# Side-chain replacements in a minibinder against barstar

The starting design was a helical minibinder of 94 residues, modelled against an actinomycete barstar (barnase inhibitor).

Target sequence: MLPVMAKTLLRRRDGTFGALDETARTRRGEYVEGAIVLTVWGVEVLDTTLWDDVDHLWGYLADIVEDLVDGKDGGTYFPDQPVELSFRNIPREHVVVSVRAGEEKRTAAAPKDALLDALRTAGNEFFDWLDHVAPVDSGRERAKLNHRR

Starting binder: PSELLARLESVEARIRASPDADSPENQDLLEKIAKRRAIVRQVLAEQGDEVPDDFSALREFRARTSRSGSERDPWARAREARFLAELEALEERY

Co-folded model of the target and the binder:
């Protein structure tokens, strides 16, 4: 079991979710509806019930990766709902991942390197897909995801 | 009470009253409207009625914990404009 796993799913018109390749033709406008599934030690701290505009959410996560690499805590609200996602550094090179949605809260502590690796892998996969299916340049977001000290 | 919240509630009610309210498209719109109402309600609960205009609630929410919420973040400004355009289109349609 990997300590941290992340993947992106795209939301179909009927409300179901699929892999990035299945929905390439169905993009409309500038927003990409989907879900980022984030699992820490087998616990899904983010799941498909928290679907949102994942193109924007990945942009916010790229900022968070940059902040974490620089030794800062990170966090954001989701683009289109009042879900708070936070990442706080704790001792022994771990990060507490917290997700608050209304009165529900999920938390898990992850090894920092494993968290960064998972976010970078899933985020670069998403932006590779986005650059392929849309005439956009995600260079700024990739630079943040791949940021090193 | 927020003017933006009242507009969202009005559009929601009109969609629910429409003949095709149960369609997948309209149910999807209702879910999106509910998410946006939740943002406005949370901002009002945290800040009271001091928000200068309804559009600033969404901008402020997105800027609060994210470094990219600064004035140089084109995503924040684009989302605000898109939110308003979508709300206006829904108000026209329903």
């Amino acid at each position: 079991m990997l300590p941290v796993m992340a993947k992106t799913l795209l939301r179909r018109r009927d409300g179901t979710f699929g892999a990035l390749d299945e929905t390439a033709r169905t993009r409309r406008g500038e927003y990409v509806e989907g879900a980022i599934v984030l699992t820490v030690w087998g616990v899904e701290v983010l799941d498909t019930t928290l679907w949102d505009d994942v193109d924007h959410l990945w942009g916010y996560l790229a900022d968070i990766v940059e902040d974490l690499v620089d030794g800062k805590d990170g966090g954001t609200y989701f683009p289109d709902q009042p879900v708070e996602l936070s990442f706080r550094n704790i001792p022994r090179e771990h990060v507490v991942v917290s997700v608050r949605a209304g009165e529900e809260k999920r938390t898990a502590a992850a090894p920092k390197d494993a968290l960064l690796d998972a976010l970078r892998t899933a985020g670069n996969e998403f932006f590779d897909w986005l650059d392929h299916v849309a005439p956009v340049d995600s260079g700024r977001e990739r630079a943040k995801l791949n940021h090193r000290r | 009470p927020s003017e933006l919240l009242a507009r969202l509630e009005s559009v929601e009610a009109r969609i629910r009253a429409s003949p095709d309210a149960d369609s997948p498209e309209n149910q999807d719109l209702l879910e999106k409207i509910a998410k946006r109402r939740a943002i406005v309600r949370q901002v009002l609960a945290e800040q009271g009625d001091e928000v200068p205009d309804d559009f600033s609630a969404l901008r402020e929410f997105r800027a609060r914990t994210s470094r990219s919420g600064s004035e140089r973040d084109p995503w924040a400004r684009a989302r605000e404009a898109r939110f308003l355009a979508e709300l206006e289109a829904l108000e026209e349609r329903y």

The binder's helix 2 ran across target Arg11, Glu33, Trp51 and the Asp80–Pro82 loop. Helix 3 leaned on target Tyr77, the following loop reached target Glu66 and Asp67, and helix 4 lay against target Tyr31 and His56. All structures and binding effects described here were computed, not measured. Each round modified the template, meaning the best design so far.

## Round 1

Glu31→Arg, in helix 2, underperformed in silico. The glutamate had formed a salt bridge with target Arg11 and both hydrogen-bonded to and rested on target Trp51. The variant could not be placed reliably, plausibly because the new positive charge faced Arg11. The template kept Glu31.

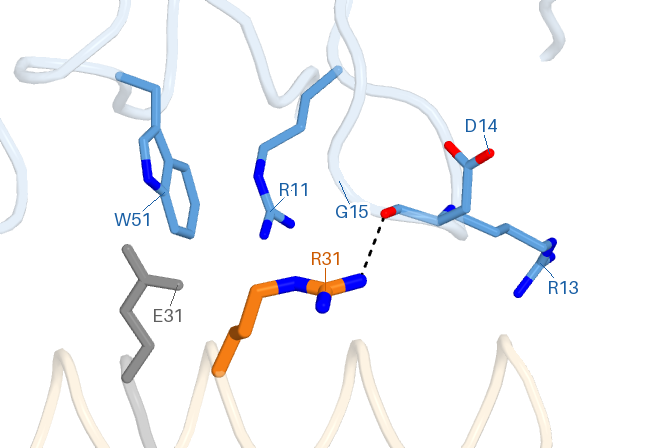
Glu31→Arg near target Arg11 and Trp51, with the old side chain gray, the new one orange and target residues blue. Only one of the repeated predictions is pictured each time, with dashes for its possible hydrogen bonds; a bond that most other predictions lack is treated as absent in the text.

## Round 2

With Asp28→His, in helix 2, the modelled interaction got much stronger. The aspartate had paired with target Arg11 but sat near the like charge of target Glu33. Histidine hydrogen-bonded to Glu33 and lay against Arg11 and Trp51. Relieving repulsion while adding ring contact probably outweighed the lost salt bridge, and His28 entered the template.

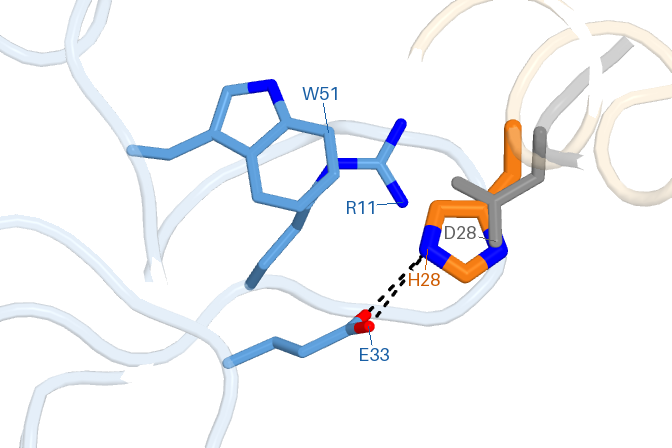
Asp28→His with target Arg11, Glu33 and Trp51.

## Round 3

Glu88→Arg, in helix 4, was predicted to be beneficial and was carried forward. Neither residue touched the target consistently, so direct contacts did not explain the gain. Elsewhere, binder Arg64 formed a backbone-to-backbone hydrogen bond with target Tyr77, and binder Ser66 and Arg67 settled against target Asp63. A more positive binder may suit this acidic surface.

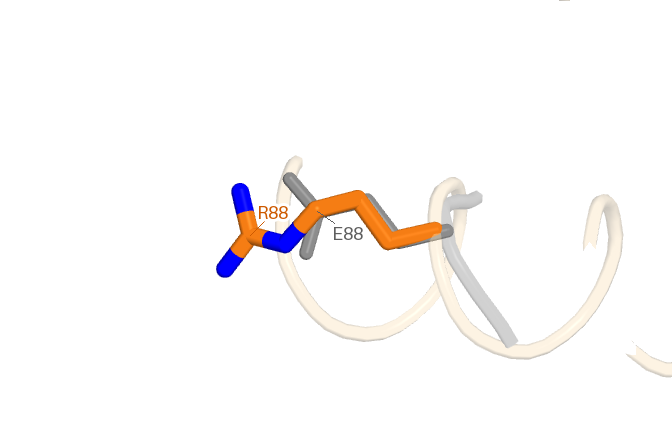
Glu88→Arg, with no target residue close enough to draw.

## Round 4

Lys35→Phe and Ile39→Trp in helix 2, with Gly69→Leu in the loop, together underperformed in silico. Phe35 still covered target Trp51 but lacked the lysine's hydrogen bond to its backbone. Trp39 spread onto target Tyr77 and Pro82, and Leu69 leaned on target Tyr60. The binder shifted, and its Phe61 left target Gln81 and Pro82. Crowding was a possible cause, though no single replacement could be blamed. None was kept.

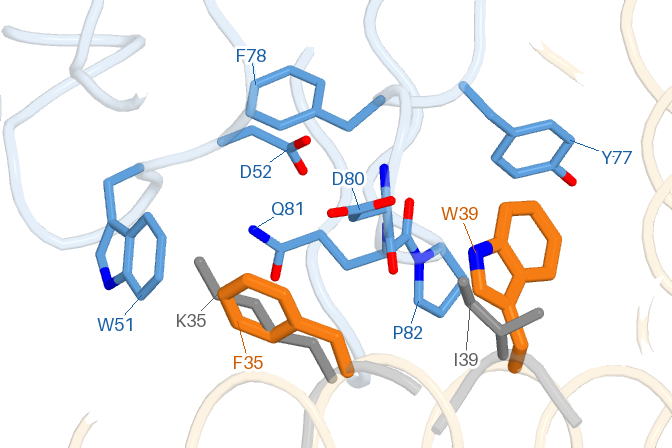
Lys35→Phe and Ile39→Trp among target Trp51, Tyr77, Asp80, Gln81 and Pro82.

## Round 5

Ala76→Glu, in helix 4, made the modelled interaction weaker. Alanine had made no lasting contact, whereas glutamate touched and hydrogen-bonded to target His56. However, binder Arg82 lost its hydrogen bond to the backbone of target Gly29. That loss, or the extra negative charge, may have outweighed the new bond. Ala76 stayed.

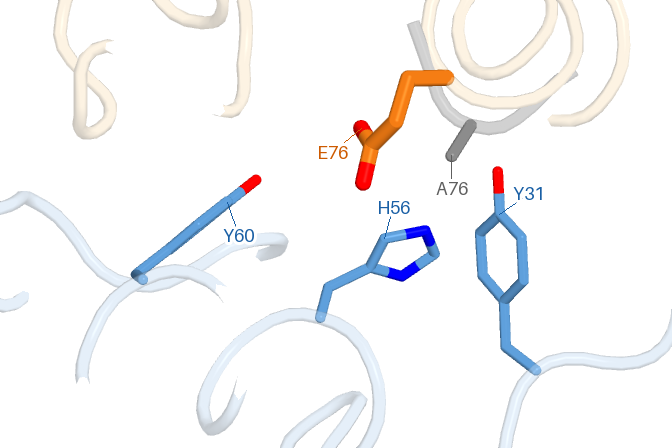
Ala76→Glu near target Tyr31, His56 and Tyr60.

## Round 6

The combination of Phe61→Ile (helix 3), Arg72→Met (loop) and Arg79→Tyr (helix 4) was predicted to be deleterious. Ile61 lost the ring's contacts with target Tyr77, Gln81 and Pro82, and Met72 gave up a salt bridge to target Glu141. Arg79 had paired with target Asp53 and Asp80 and reached Tyr31, His56 and Pro79, while tyrosine engaged only Asp80. Any of these losses could have mattered, and the template was unchanged.

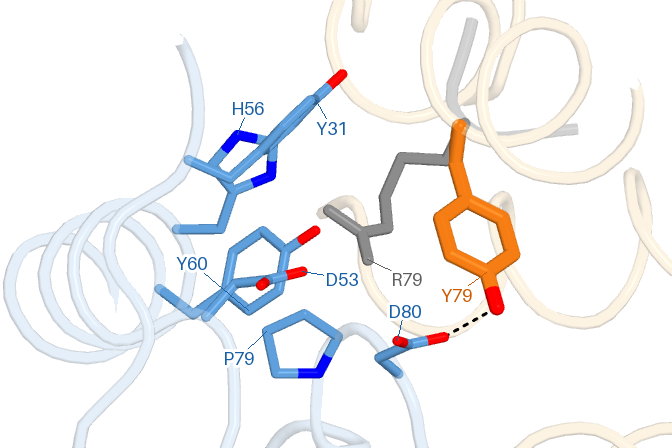
Arg79→Tyr among target Tyr31, Asp53, His56, Pro79 and Asp80.

## Round 7

Trp75→Arg, in helix 4, was predicted to be neutral. In the template, tryptophan only grazed target Tyr31, and arginine merely brushed target His56 and Gly59. The position seemed too peripheral for the exchange to matter much, and Trp75 remained.

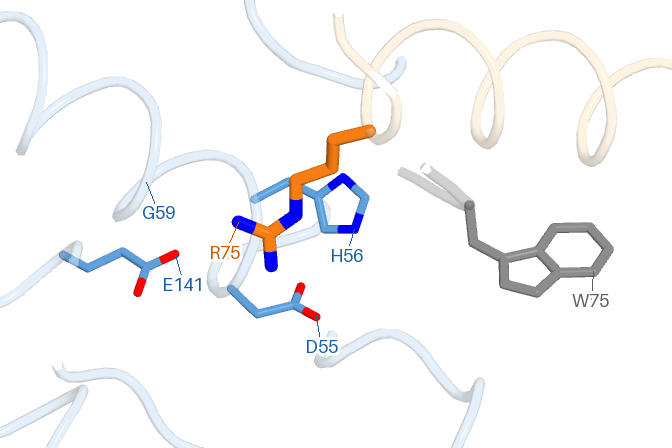
Trp75→Arg near target Asp55, His56 and Gly59, with the old binder laid onto the new pose.

## Round 8

Lys35→Met, in helix 2, underperformed by a wide margin in silico. Methionine preserved the contacts with target Trp51 and Gln81 but could not donate the hydrogen bond to Trp51's backbone. Binder Arg64 and Ser66 also lost hydrogen bonds. Since the two side chains are similar in shape, the charged amine was probably what counted. Lys35 was retained.

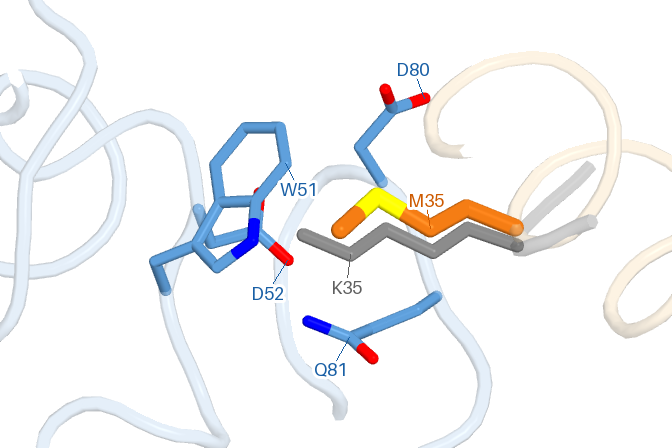
Lys35→Met beside target Trp51, Asp52, Asp80 and Gln81.

## Round 9

After Arg36→Glu, in helix 2, the modelled interaction got weaker. A salt bridge with target Asp80 gave way to neighbouring negative charges, the likely source of the penalty. Binder Arg62 paired with Asp80 instead, apparently without making up the loss. The template kept Arg36.

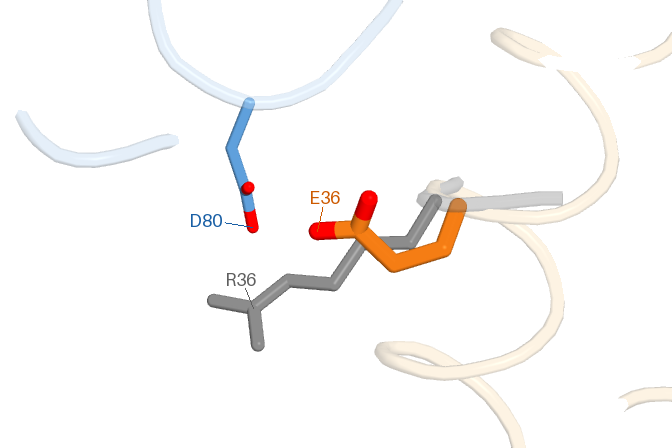
Arg36→Glu beside target Asp80.

## Round 10

Thr65→Arg, in the loop, left the modelled interaction essentially unchanged. Threonine had rested on target Tyr60 and Tyr77. Arginine stayed on Tyr77 and hydrogen-bonded to it, but left Tyr60 and approached the like charge of target Arg100. These effects may have cancelled, and the replacement was not adopted.

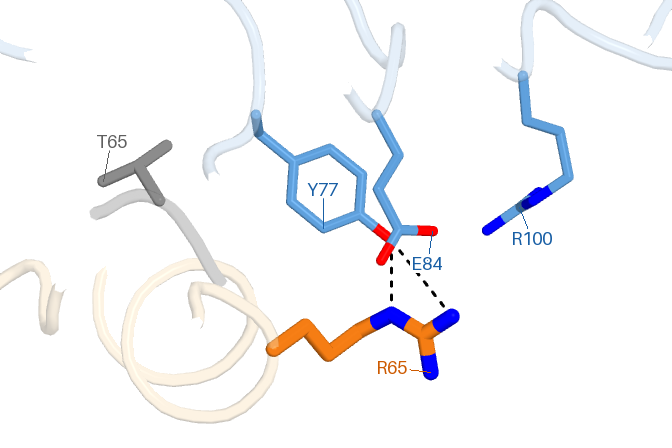
Thr65→Arg near target Tyr77, Glu84 and Arg100, with the old binder laid onto the new pose.

## Round 11

Arg36→Ala in helix 2, together with Glu71→Leu and Arg72→Val in the loop, was predicted to be deleterious. The original residues had formed salt bridges with target Asp80, Arg140 and Glu141, respectively. Ala36 hardly reached Asp80, Leu71 lay against Glu141, and Val72 against target Tyr60. Nonpolar contact seemed a poor substitute for charge pairing, although the individual effects could not be separated. The set was dropped.

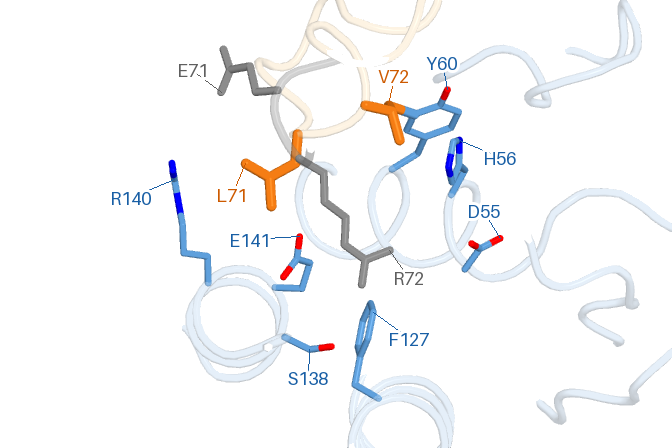
Glu71→Leu and Arg72→Val near target Tyr60, Arg140 and Glu141.

## Round 12

Ser10→Arg (helix 1), Gln47→Arg (helix 2) and Trp75→Arg (helix 4) jointly outperformed the template in silico, and all were carried forward. Positions 10 and 47 made no persistent contact before or after. Arg75, like the tryptophan, skimmed target Tyr31, and also came near target Asp55 and His56. These contacts did not explain the gain, and Trp75→Arg alone had been neutral in round 7. Long-range attraction to the acidic target was one possibility.

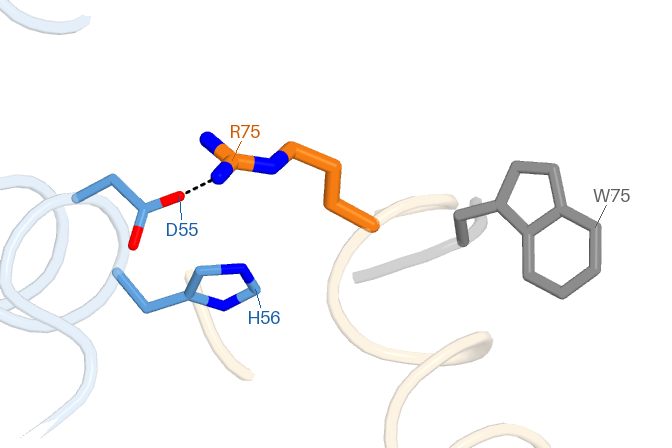
Trp75→Arg near target Asp55 and His56.

## Round 13

Arg75→Gly, in helix 4, weakened the modelled interaction. Arginine's light contacts with target Tyr31, Asp55 and His56 disappeared, as did the backbone bond between binder Arg64 and target Tyr77. Because tryptophan and arginine had performed alike here, glycine's tendency to loosen a helix seemed a likelier cause than lost charge. Arg75 stayed.

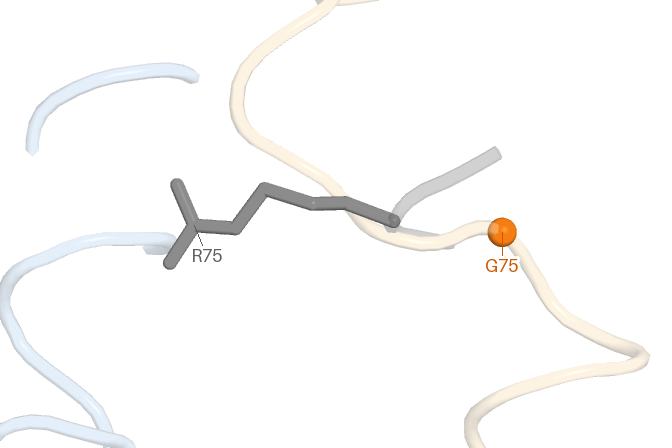
Arg75→Gly, with the old binder laid onto the new pose and no target residue close enough to draw.

## Round 14

His28→Asp, restoring the original helix 2 residue, was predicted to be strongly deleterious. The salt bridge with target Arg11 returned, at the cost of the hydrogen bond to target Glu33 and the ring's contacts with Arg11 and Trp51. This mirrored round 2 in a different background, and His28 was kept.

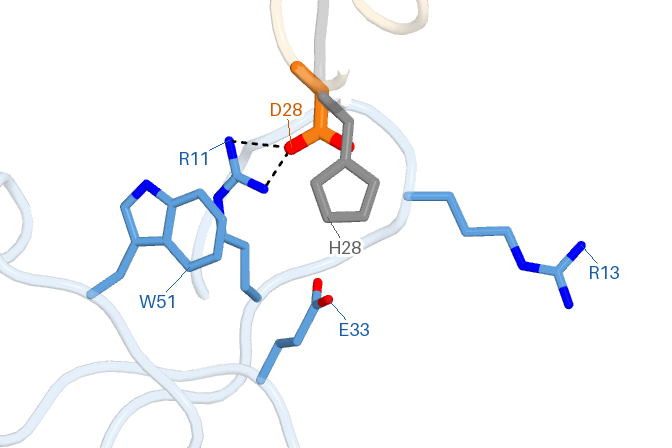
His28→Asp with target Arg11, Glu33 and Trp51.

## Round 15

Gln42→Asn, in helix 2, performed about as well as the template in silico. The shorter amide still touched target Pro82 but no longer hydrogen-bonded to target Tyr77, suggesting that this bond contributed little. Gln42 remained.

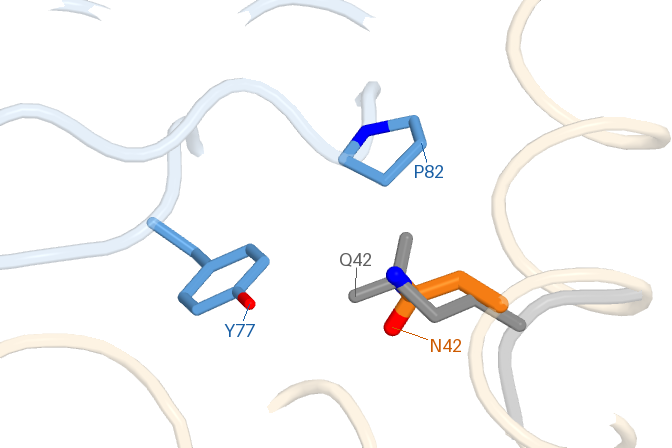
Gln42→Asn beside target Tyr77 and Pro82.

## Round 16

With Ile39→Phe, in helix 2, the modelled interaction became much weaker. Isoleucine had fitted against target Asp80 and Gln81, and phenylalanine extended further, onto Tyr77 and Pro82. Binder Phe61 lost its hold on Gln81 and Pro82, and Arg64 its backbone bond to Tyr77. The same losses had accompanied Trp39 in round 4, suggesting that a ring here competes with Phe61 for space. The replacement was discarded.

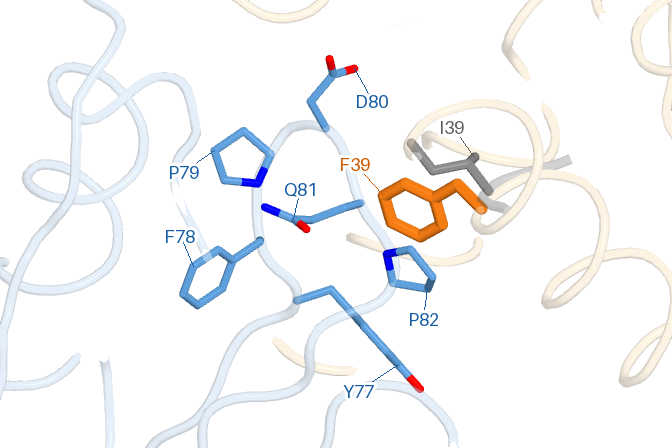
Ile39→Phe against target Tyr77, Asp80, Gln81 and Pro82.

## The resulting design

The best design came from round 12 and carried Ser10→Arg, Asp28→His, Gln47→Arg, Trp75→Arg and Glu88→Arg. It far outperformed the starting design in silico, and its interface was predicted with confidence.

Final binder: PSELLARLERVEARIRASPDADSPENQHLLEKIAKRRAIVRQVLAERGDEVPDDFSALREFRARTSRSGSERDPRARAREARFLAELRALEERY

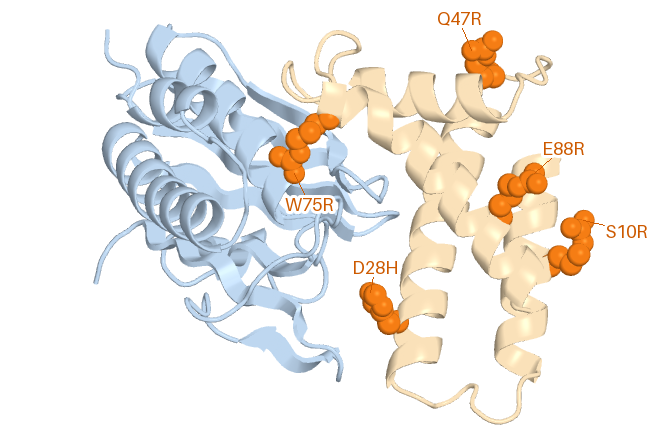
The final complex, with the target pale blue, the binder pale orange and side chains that differ from the start as orange spheres.

## What this target wants from a binder

The predictions favored a helix 2 matched closely to the target's charges and hydrogen-bonding groups: His28 against target Arg11, Glu33 and Trp51, acidic Glu31 facing Arg11, Lys35 donating to the Trp51 backbone, and basic Arg36 facing Asp80. Around target Gln81, they favored a compact Ile39 that left room for aromatic Phe61.

In the final model, binder residues 64–68 ran along target Tyr77, Tyr60 and Asp63, while binder Arg79 bridged target Asp53 and Asp80. Phe61 and Arg79 looked worth keeping, although they were only replaced as part of a group. Binder positions 42 and 65 tolerated the alternatives tried, and added arginines outside the main interface accompanied predicted gains.

The predictions argued against acidic residues at binder positions 28, 36 and 76, arginine at 31, a nonpolar side chain at 35, an aromatic ring at 39 and glycine at 75. A new contact was no assurance of a predicted gain, particularly when established ones were lost with it.